The target was a DUF1934 domain-containing protein.

Target sequence: MTRDVLISISGMQIAEDDSNSVEMITAGDYFLKNGNHYILYDEIQEDTGGVTRNTIKIRQSGLDIIKRGTSSVHMTFEKDKKNMSCYATPFGELMIGISTKDILIDEEEDRLKVRVAYSLDINYQHVSECNIVLDIHSKATADFRLLN

Starting binder sequence: DGTLYRPTFTRKGVTTTYTYYSRSKDVDVTVREPDGTERRYTYRKSEVRDELYYYALRFLLPLQ

The two are predicted to dock like this:
């Protein structure tokens, strides 16, 4: 994996009569340290110049999403466990509960793919059953079809 | 430039897609009815911020 990467996050949730999905595509940085994968990307808000630094840490046994800046949180995903975190936003704090059902990691030389299935609570109320896919590619070898 | 986001809601057969870049002040909105009729709108982010904020939380994405 090169240091410069393309990051694709795709998510889907299905409730009774509704479905929601998301696609996020950004450039970022990758490094490997002590057997853990680190994916870094920044979000710059046009209106204010405010920045949120995002770190995704992928361990053999779990995944962490760490946000620092205009919003701050440390979310931990561990199979068959529920983790609580406090998500600080400009408009107040939210209690986030993540019950992780599964984490599947597929590692290749120039590609890292992680699938996460989880249940999301916000302020102690069930919100959704979510599946996300993180798809990380070396920027120098990125397949154009993943950007279309 | 920046991060591309494309959240999509489907409710009672109506599909609403928001398309925006993190560094843009504008959001393109496409509404597709069950009969295939499609309408397109452009809003300022400030006009739809509550929708974008709530959606970003569902997928644990950066707010705004």
């Amino acid at each position: 994996m090169t240091r410069d990467v393309l990051i694709s996050i795709s998510g889907m949730q299905i409730a009774e009569d509704d479905s929601n999905s998301v696609e996020m595509i950004t450039a970022g940085d990758y490094f490997l340290k002590n057997g853990n994968h680190y994916i870094l990307y920044d979000e710059i808000q046009e209106d204010t110049g405010g920045v949120t630094r995002n770190t995704i840490k992928i361990r053999q046994s779990g995944l962490d999403i760490i946000k620092r800046g205009t919003s701050s949180v440390h979310m931990t995903f561990e199979k068959d466990k529920k983790n609580m975190s406090c998500y600080a936003t400009p408009f107040g704090e939210l209690m986030i509960g993540i019950s992780t059902k599964d984490i599947l990691i597929d590692e290749e030389e120039d590609r890292l793919k992680v699938r996460v299935a989880y249940s999301l609570d916000i302020n102690y109320q069930h919100v959704s059953e979510c599946n996300i896919v993180l798809d990380i590619h070396s920027k120098a070898t990125a397949d154009f079809r993943l950007l279309n | 430039d920046g991060t591309l986001y494309r959240p999509t809601f489907t409710r009672k057969g109506v599909t609403t897609t928001y398309t925006y870049y993190s560094r843009s002040k504008d959001v393109d909105v496409t509404v597709r009815e069950p009969d295939g009729t499609e309408r397109r709108y452009t809003y300022r982010k400030s006009e739809v911020r509550d929708e974008l904020y709530y959606y970003a939380l569902r997928f644990l994405l950066p707010l705004q």

All structures and effects described here came from a prediction model rather than from measurement, and real binding may differ.

For binding to the target, L4→F was predicted to be beneficial. Position 4 lay in the binder's first strand, where its backbone hydrogen-bonded to the target's I25. Phenylalanine kept that pairing and also rested its ring against I25, so the gain probably came from covering more of this hydrophobic side chain. The mutant became the best design so far.

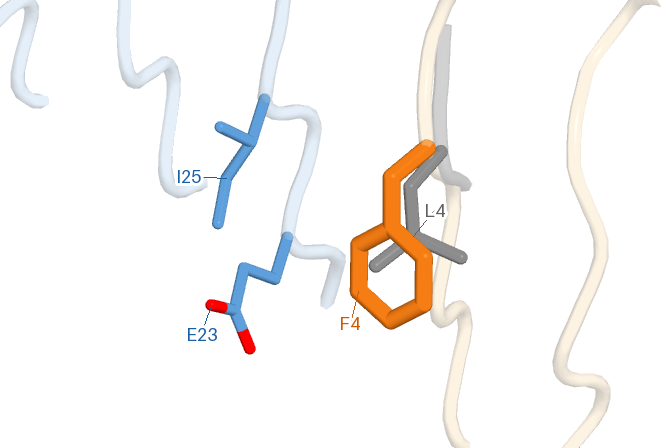
L4→F beside target E23 and I25, with the old side chain in gray, the new one in orange and target residues in blue. The close-ups each come from a single predicted structure, whose polar contacts are dashed; the text counts only contacts that most of the models share.

Swapped into the best design so far, P7→L + R23→L did not appreciably alter predicted binding. In the first strand, proline had only grazed target S21 and V22, whereas leucine sat against V22. The loop leucine at 23 likewise reached target I44, which arginine had hardly met. Losses elsewhere, including the backbone hydrogen bond from binder R58 to target Y118, may have offset these hydrophobic contacts. The pair was not kept.

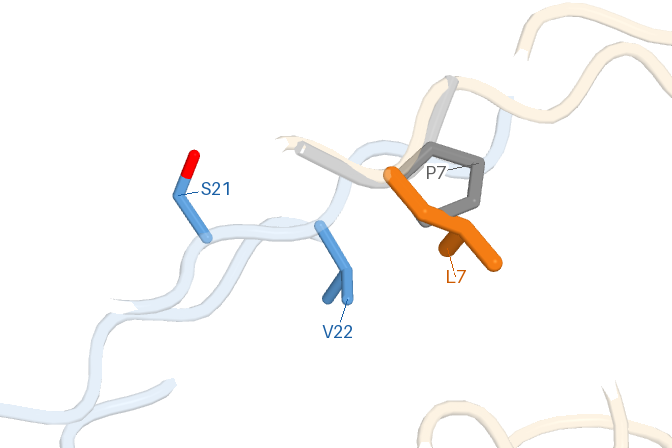
P7→L with target S21 and V22.

Next came K12→Q + Q64→S, and predicted binding worsened greatly. Binder K12, in a loop, had just brushed target D17 and D18, while the terminal Q64 had hydrogen-bonded to target E43 and, through backbone, to Q45. Losing a positive charge near acidic residues or shortening the terminal side chain could have mattered. However, the model could not place this mutant with confidence, so any explanation remained tentative. Both swaps were dropped.

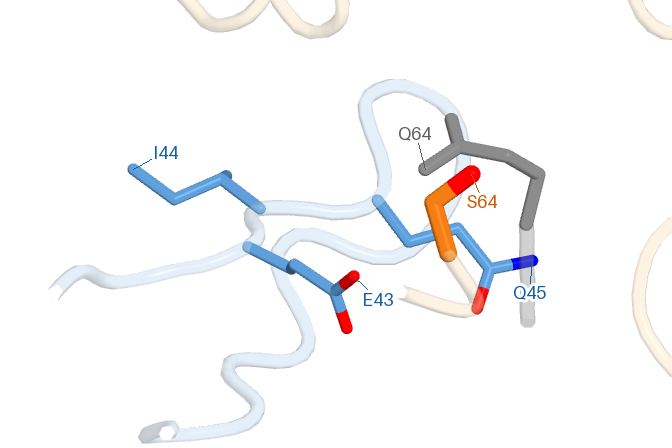
Q64→S with target E43, I44 and Q45.

With P7→L + Y43→R + R58→L, the binder appeared in the model to bind more tightly. L7 again met target V22. Position 43, in the binder's fourth strand, had no lasting contact with the target before or after. In the helix, L58 gave up arginine's contact with target V127 but kept the backbone hydrogen bond to Y118. Binder L57 and P62 also gained contacts with target I122 and M24, respectively. Closer hydrophobic packing was a plausible cause, though no single swap could be credited, and all three were carried forward.

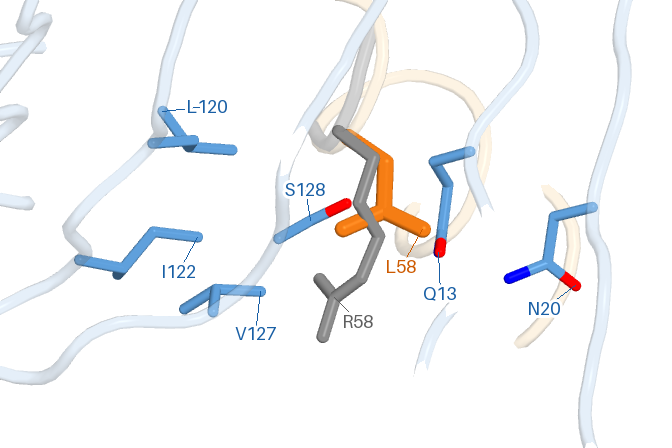
R58→L with target Q13, N20, L120, I122, V127 and S128.

F9→D + R23→L seemed to enhance predicted affinity. In the first strand, F9 had leaned on target N20, while aspartate only skimmed S19 and N20. L23 again settled against target I44. A small polar residue may have suited the polar surface at position 9, and leucine was a natural partner for isoleucine, but their contributions were not separated. This mutant became the best design so far.

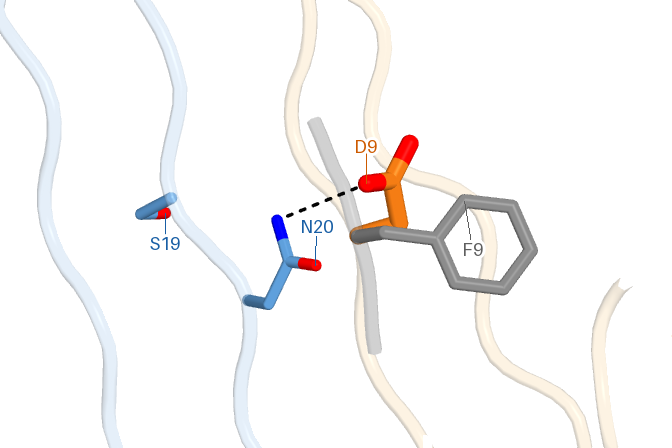
F9→D with target S19 and N20.

For binding, R11→V + L63→Y was predicted to be very harmful. At the end of the first strand, valine still touched target D18 but could not complement its charge as arginine could. Near the binder's C-terminus, L63 had nestled against target Y87 and T89, and the larger tyrosine met F91 instead. Binder L57 also lost target Y87, and binder F59 lost C130, suggesting a wider disturbance of the hydrophobic contacts. Neither swap was kept.

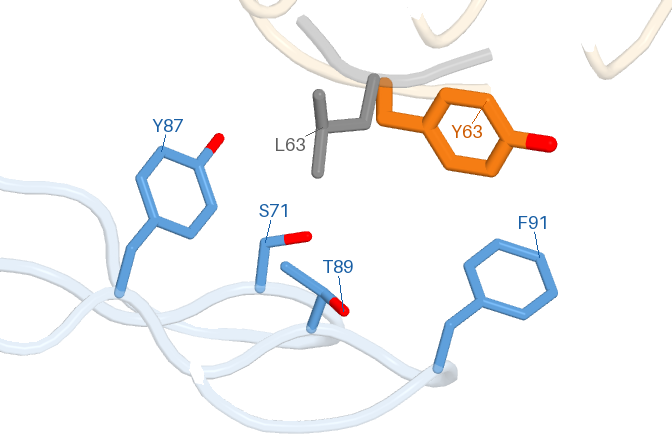
L63→Y with target S71, Y87, T89 and F91.

Introduced into the best design so far, R6→M + L7→R impaired modelled binding. Methionine preserved the strand's backbone pairing with target E23 but lost the salt bridge to it. R7 stayed against target V22 and added a hydrogen bond to N20, while binder F59 and L60 lost contact with target N20 and Y118, respectively. Moving the positive charge one place along the strand apparently did not replace what was lost, and the mutant was discarded.

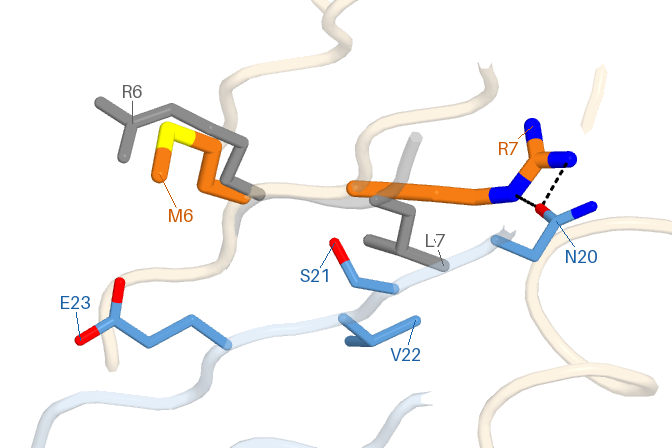
R6→M + L7→R with target N20, S21, V22 and E23.

The following swap was F4→M, for which predicted binding fell sharply. Methionine retained both the backbone pairing and the side-chain contact with target I25. Elsewhere, binder Y55 gained target V22 and binder F59 lost N20. These shifts hardly explained so large a drop, although a flexible chain may have covered I25 less well than a rigid, flat ring. F4 stayed.

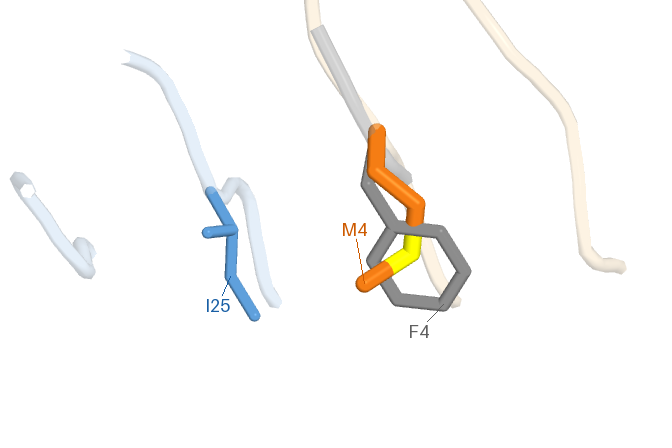
F4→M with target I25.

With R6→I + K45→Y, the binder was predicted to bind much less tightly. Isoleucine, like methionine before it, kept the backbone bond to target E23 without the salt bridge. In the helix, K45 had lain against target E46, but tyrosine found no stable partner. Binder F4 also lost its side-chain contact with target I25, and binder L23 lost I44. Removing two positive charges that faced glutamates probably contributed, and the pair was rejected.

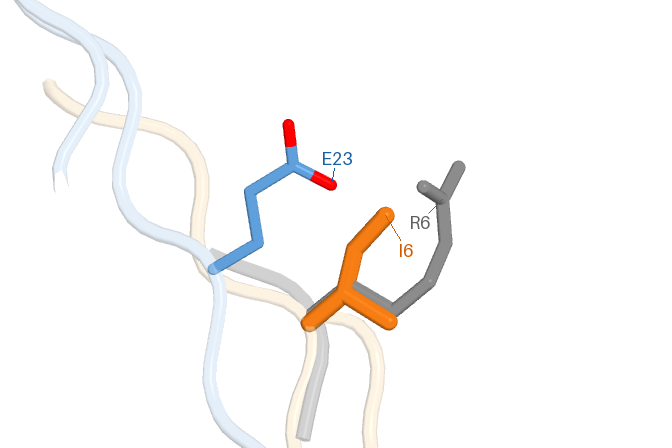
R6→I with target E23.

K45→I on its own seemed to diminish computed affinity. Isoleucine failed to keep lysine's contact with target E46, and binder L23 again came away from target I44. Both uncharged replacements at 45 had thus been accompanied by the same local losses, suggesting that a long, positive side chain suited this acidic loop. K45 was retained.

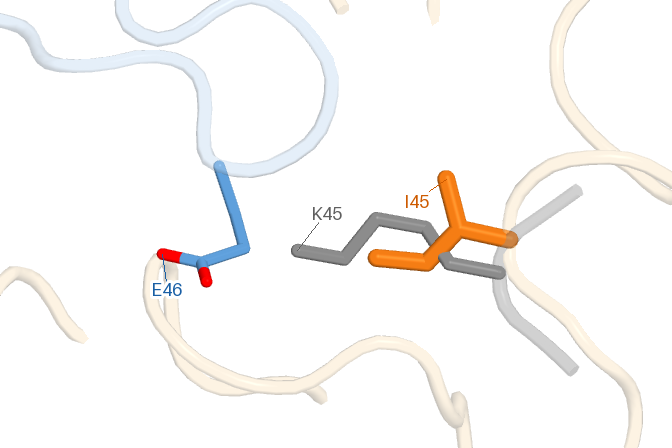
K45→I with target E46.

For binding to the target, L23→N + L58→G was expected to be strongly detrimental. The polar asparagine only grazed target I44 and E46, giving up leucine's hydrophobic contact with I44. Glycine at 58 lost the backbone hydrogen bond to target Y118, and its neighbour F59 lost target C130. Glycine tends to loosen helices and may have unsettled this segment, though the loop swap could have been equally responsible. Both leucines stayed.

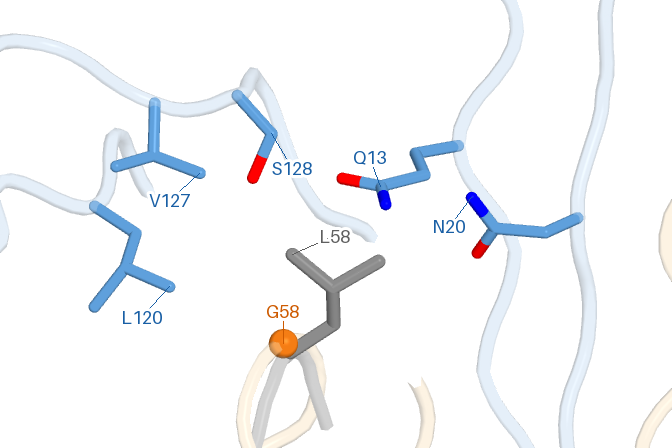
L58→G with target Q13, N20, L120, V127 and S128.

Placed in the best design so far, A56→G left predicted binding essentially unchanged. Neither residue at this helix position made a persistent contact with the target, which probably explained the tolerance and showed that the model could accept a glycine in this helix. With nothing gained, alanine was kept.

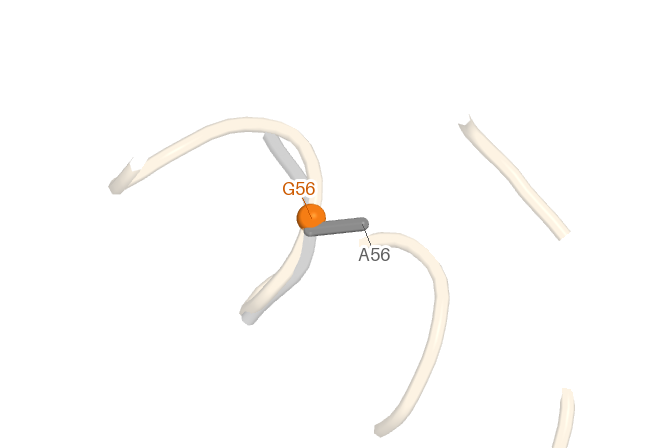
A56→G, with no target residue near enough to be drawn.

Then came F4→L, and modelled binding worsened markedly. This restored the starting residue in a binder that had since changed elsewhere. Leucine kept the backbone pairing and this time also touched target I25, so the contacts alone did not account for the drop. Together with the methionine mutant, it suggested that merely reaching I25 was not enough and that the ring's size or shape mattered. F4 remained.

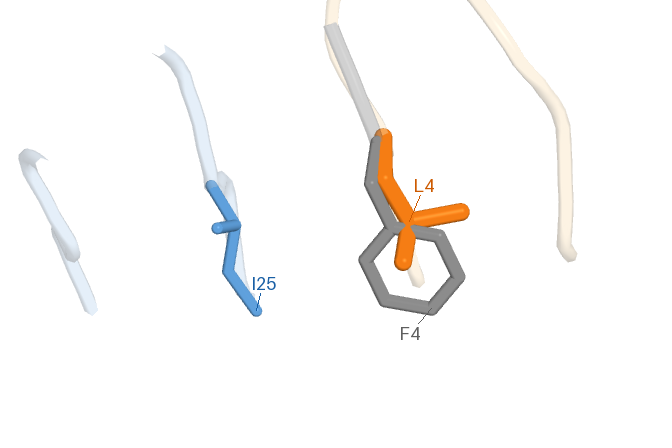
F4→L with target I25.

With Y54→A + Y55→L, the binder appeared to bind more tightly in the prediction. In the helix, Y54 had made only glancing contact with target V127, and alanine had no consistent contact. L55 lay against target N20 as tyrosine had, and binder L58 now reached N20 too. Smaller, helix-favoring residues may have let the helix seat more closely, though neither swap was tried alone. Both were carried forward.

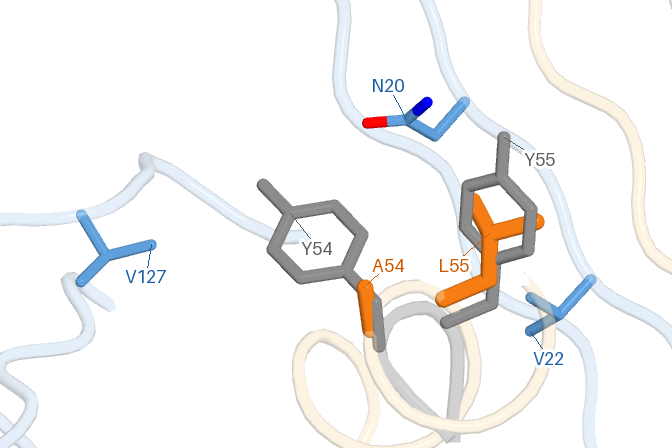
Y54→A + Y55→L with target N20, V22 and V127.

P62→W seemed to reduce predicted affinity. In the binder's C-terminal loop, proline had fitted against target M24, Y41 and E43. Tryptophan instead lay against S71, Y87 and T89, while binder L63 lost Y87 and T89 and binder L57 lost Y87. The large ring apparently displaced its neighbours from surface they already covered, while leaving proline's own site. It was not kept.

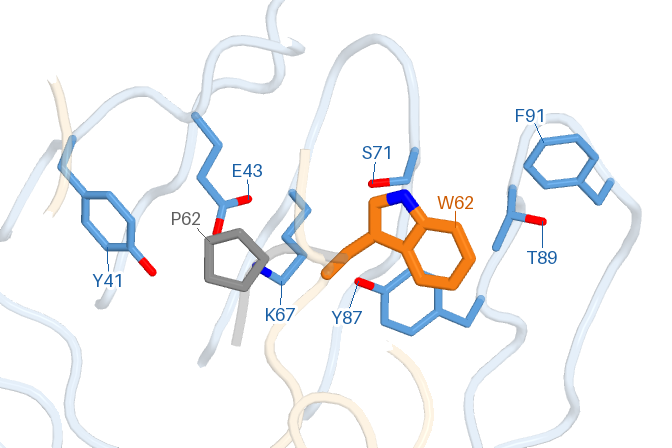
P62→W with target Y41, E43, K67, S71, Y87, T89 and F91.

For binding, T10→V + F59→L was computed to be highly unfavorable. V10 preserved the strand's backbone pairing with target S19. In the helix, F59 had spanned target G11, M12, Q13, N20, V22, C130 and I132. Leucine picked up S21 but lost N20, C130 and I132, and binder L60 and L61 lost target F77 and M24, respectively. An underfilled pocket was the likelier cause, although the swaps were not separated. Both were dropped.

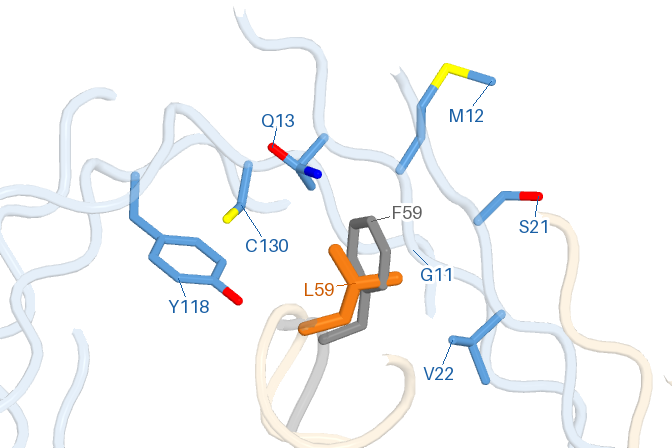
F59→L with target G11, M12, Q13, S21, V22, Y118 and C130.

The best design overall carried L4→F + P7→L + F9→D + R23→L + Y43→R + Y54→A + Y55→L + R58→L. Its predicted binding was far better than that of the starting binder, and its interface was modelled with confidence.

Final binder sequence: DGTFYRLTDTRKGVTTTYTYYSLSKDVDVTVREPDGTERRYTRRKSEVRDELYALALLFLLPLQ

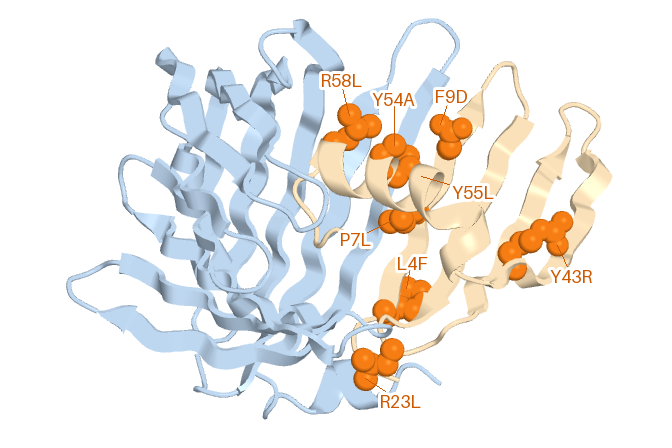
The whole final complex, with the target in pale blue, the binder in pale orange and side chains that differ from the start as orange spheres.

The predictions favored a binder that paired a strand with the target and covered the hydrophobic surface beside it. Binder positions 4, 6, 8, 10 and 12 made backbone hydrogen bonds to target I25, E23, S21, S19 and D17. Along this strand, an aromatic F4 over target I25 was clearly preferred to leucine or methionine. The best design also had leucine at 7 against target V22 and a small polar residue at 9, where aspartate ended up hydrogen-bonded to target N20.

The hydrophobic contacts centred on the large ring of binder F59, which reached target C130 and I132, flanked by L57, L60, L61, a compact P62 and L63. Leucines at binder 55 and 58 lay against target N20, and another at 23 met target I44. Positive side chains appeared to suit the acidic rim: binder R11 formed a salt bridge to target D18, and binder R49 to E46 and D47. Binder R6 and K45 were also worth keeping, although R6's salt bridge and K45's contact were absent from the final model.

The predictions argued against shrinking the binder's rings at 4 or 59, forcing bulky aromatics into 62 or 63, removing positive charges near the target's acidic residues, and introducing glycine where the helix met the target. Of these, the evidence was most direct at 4, 45 and 62, where swaps were tried alone.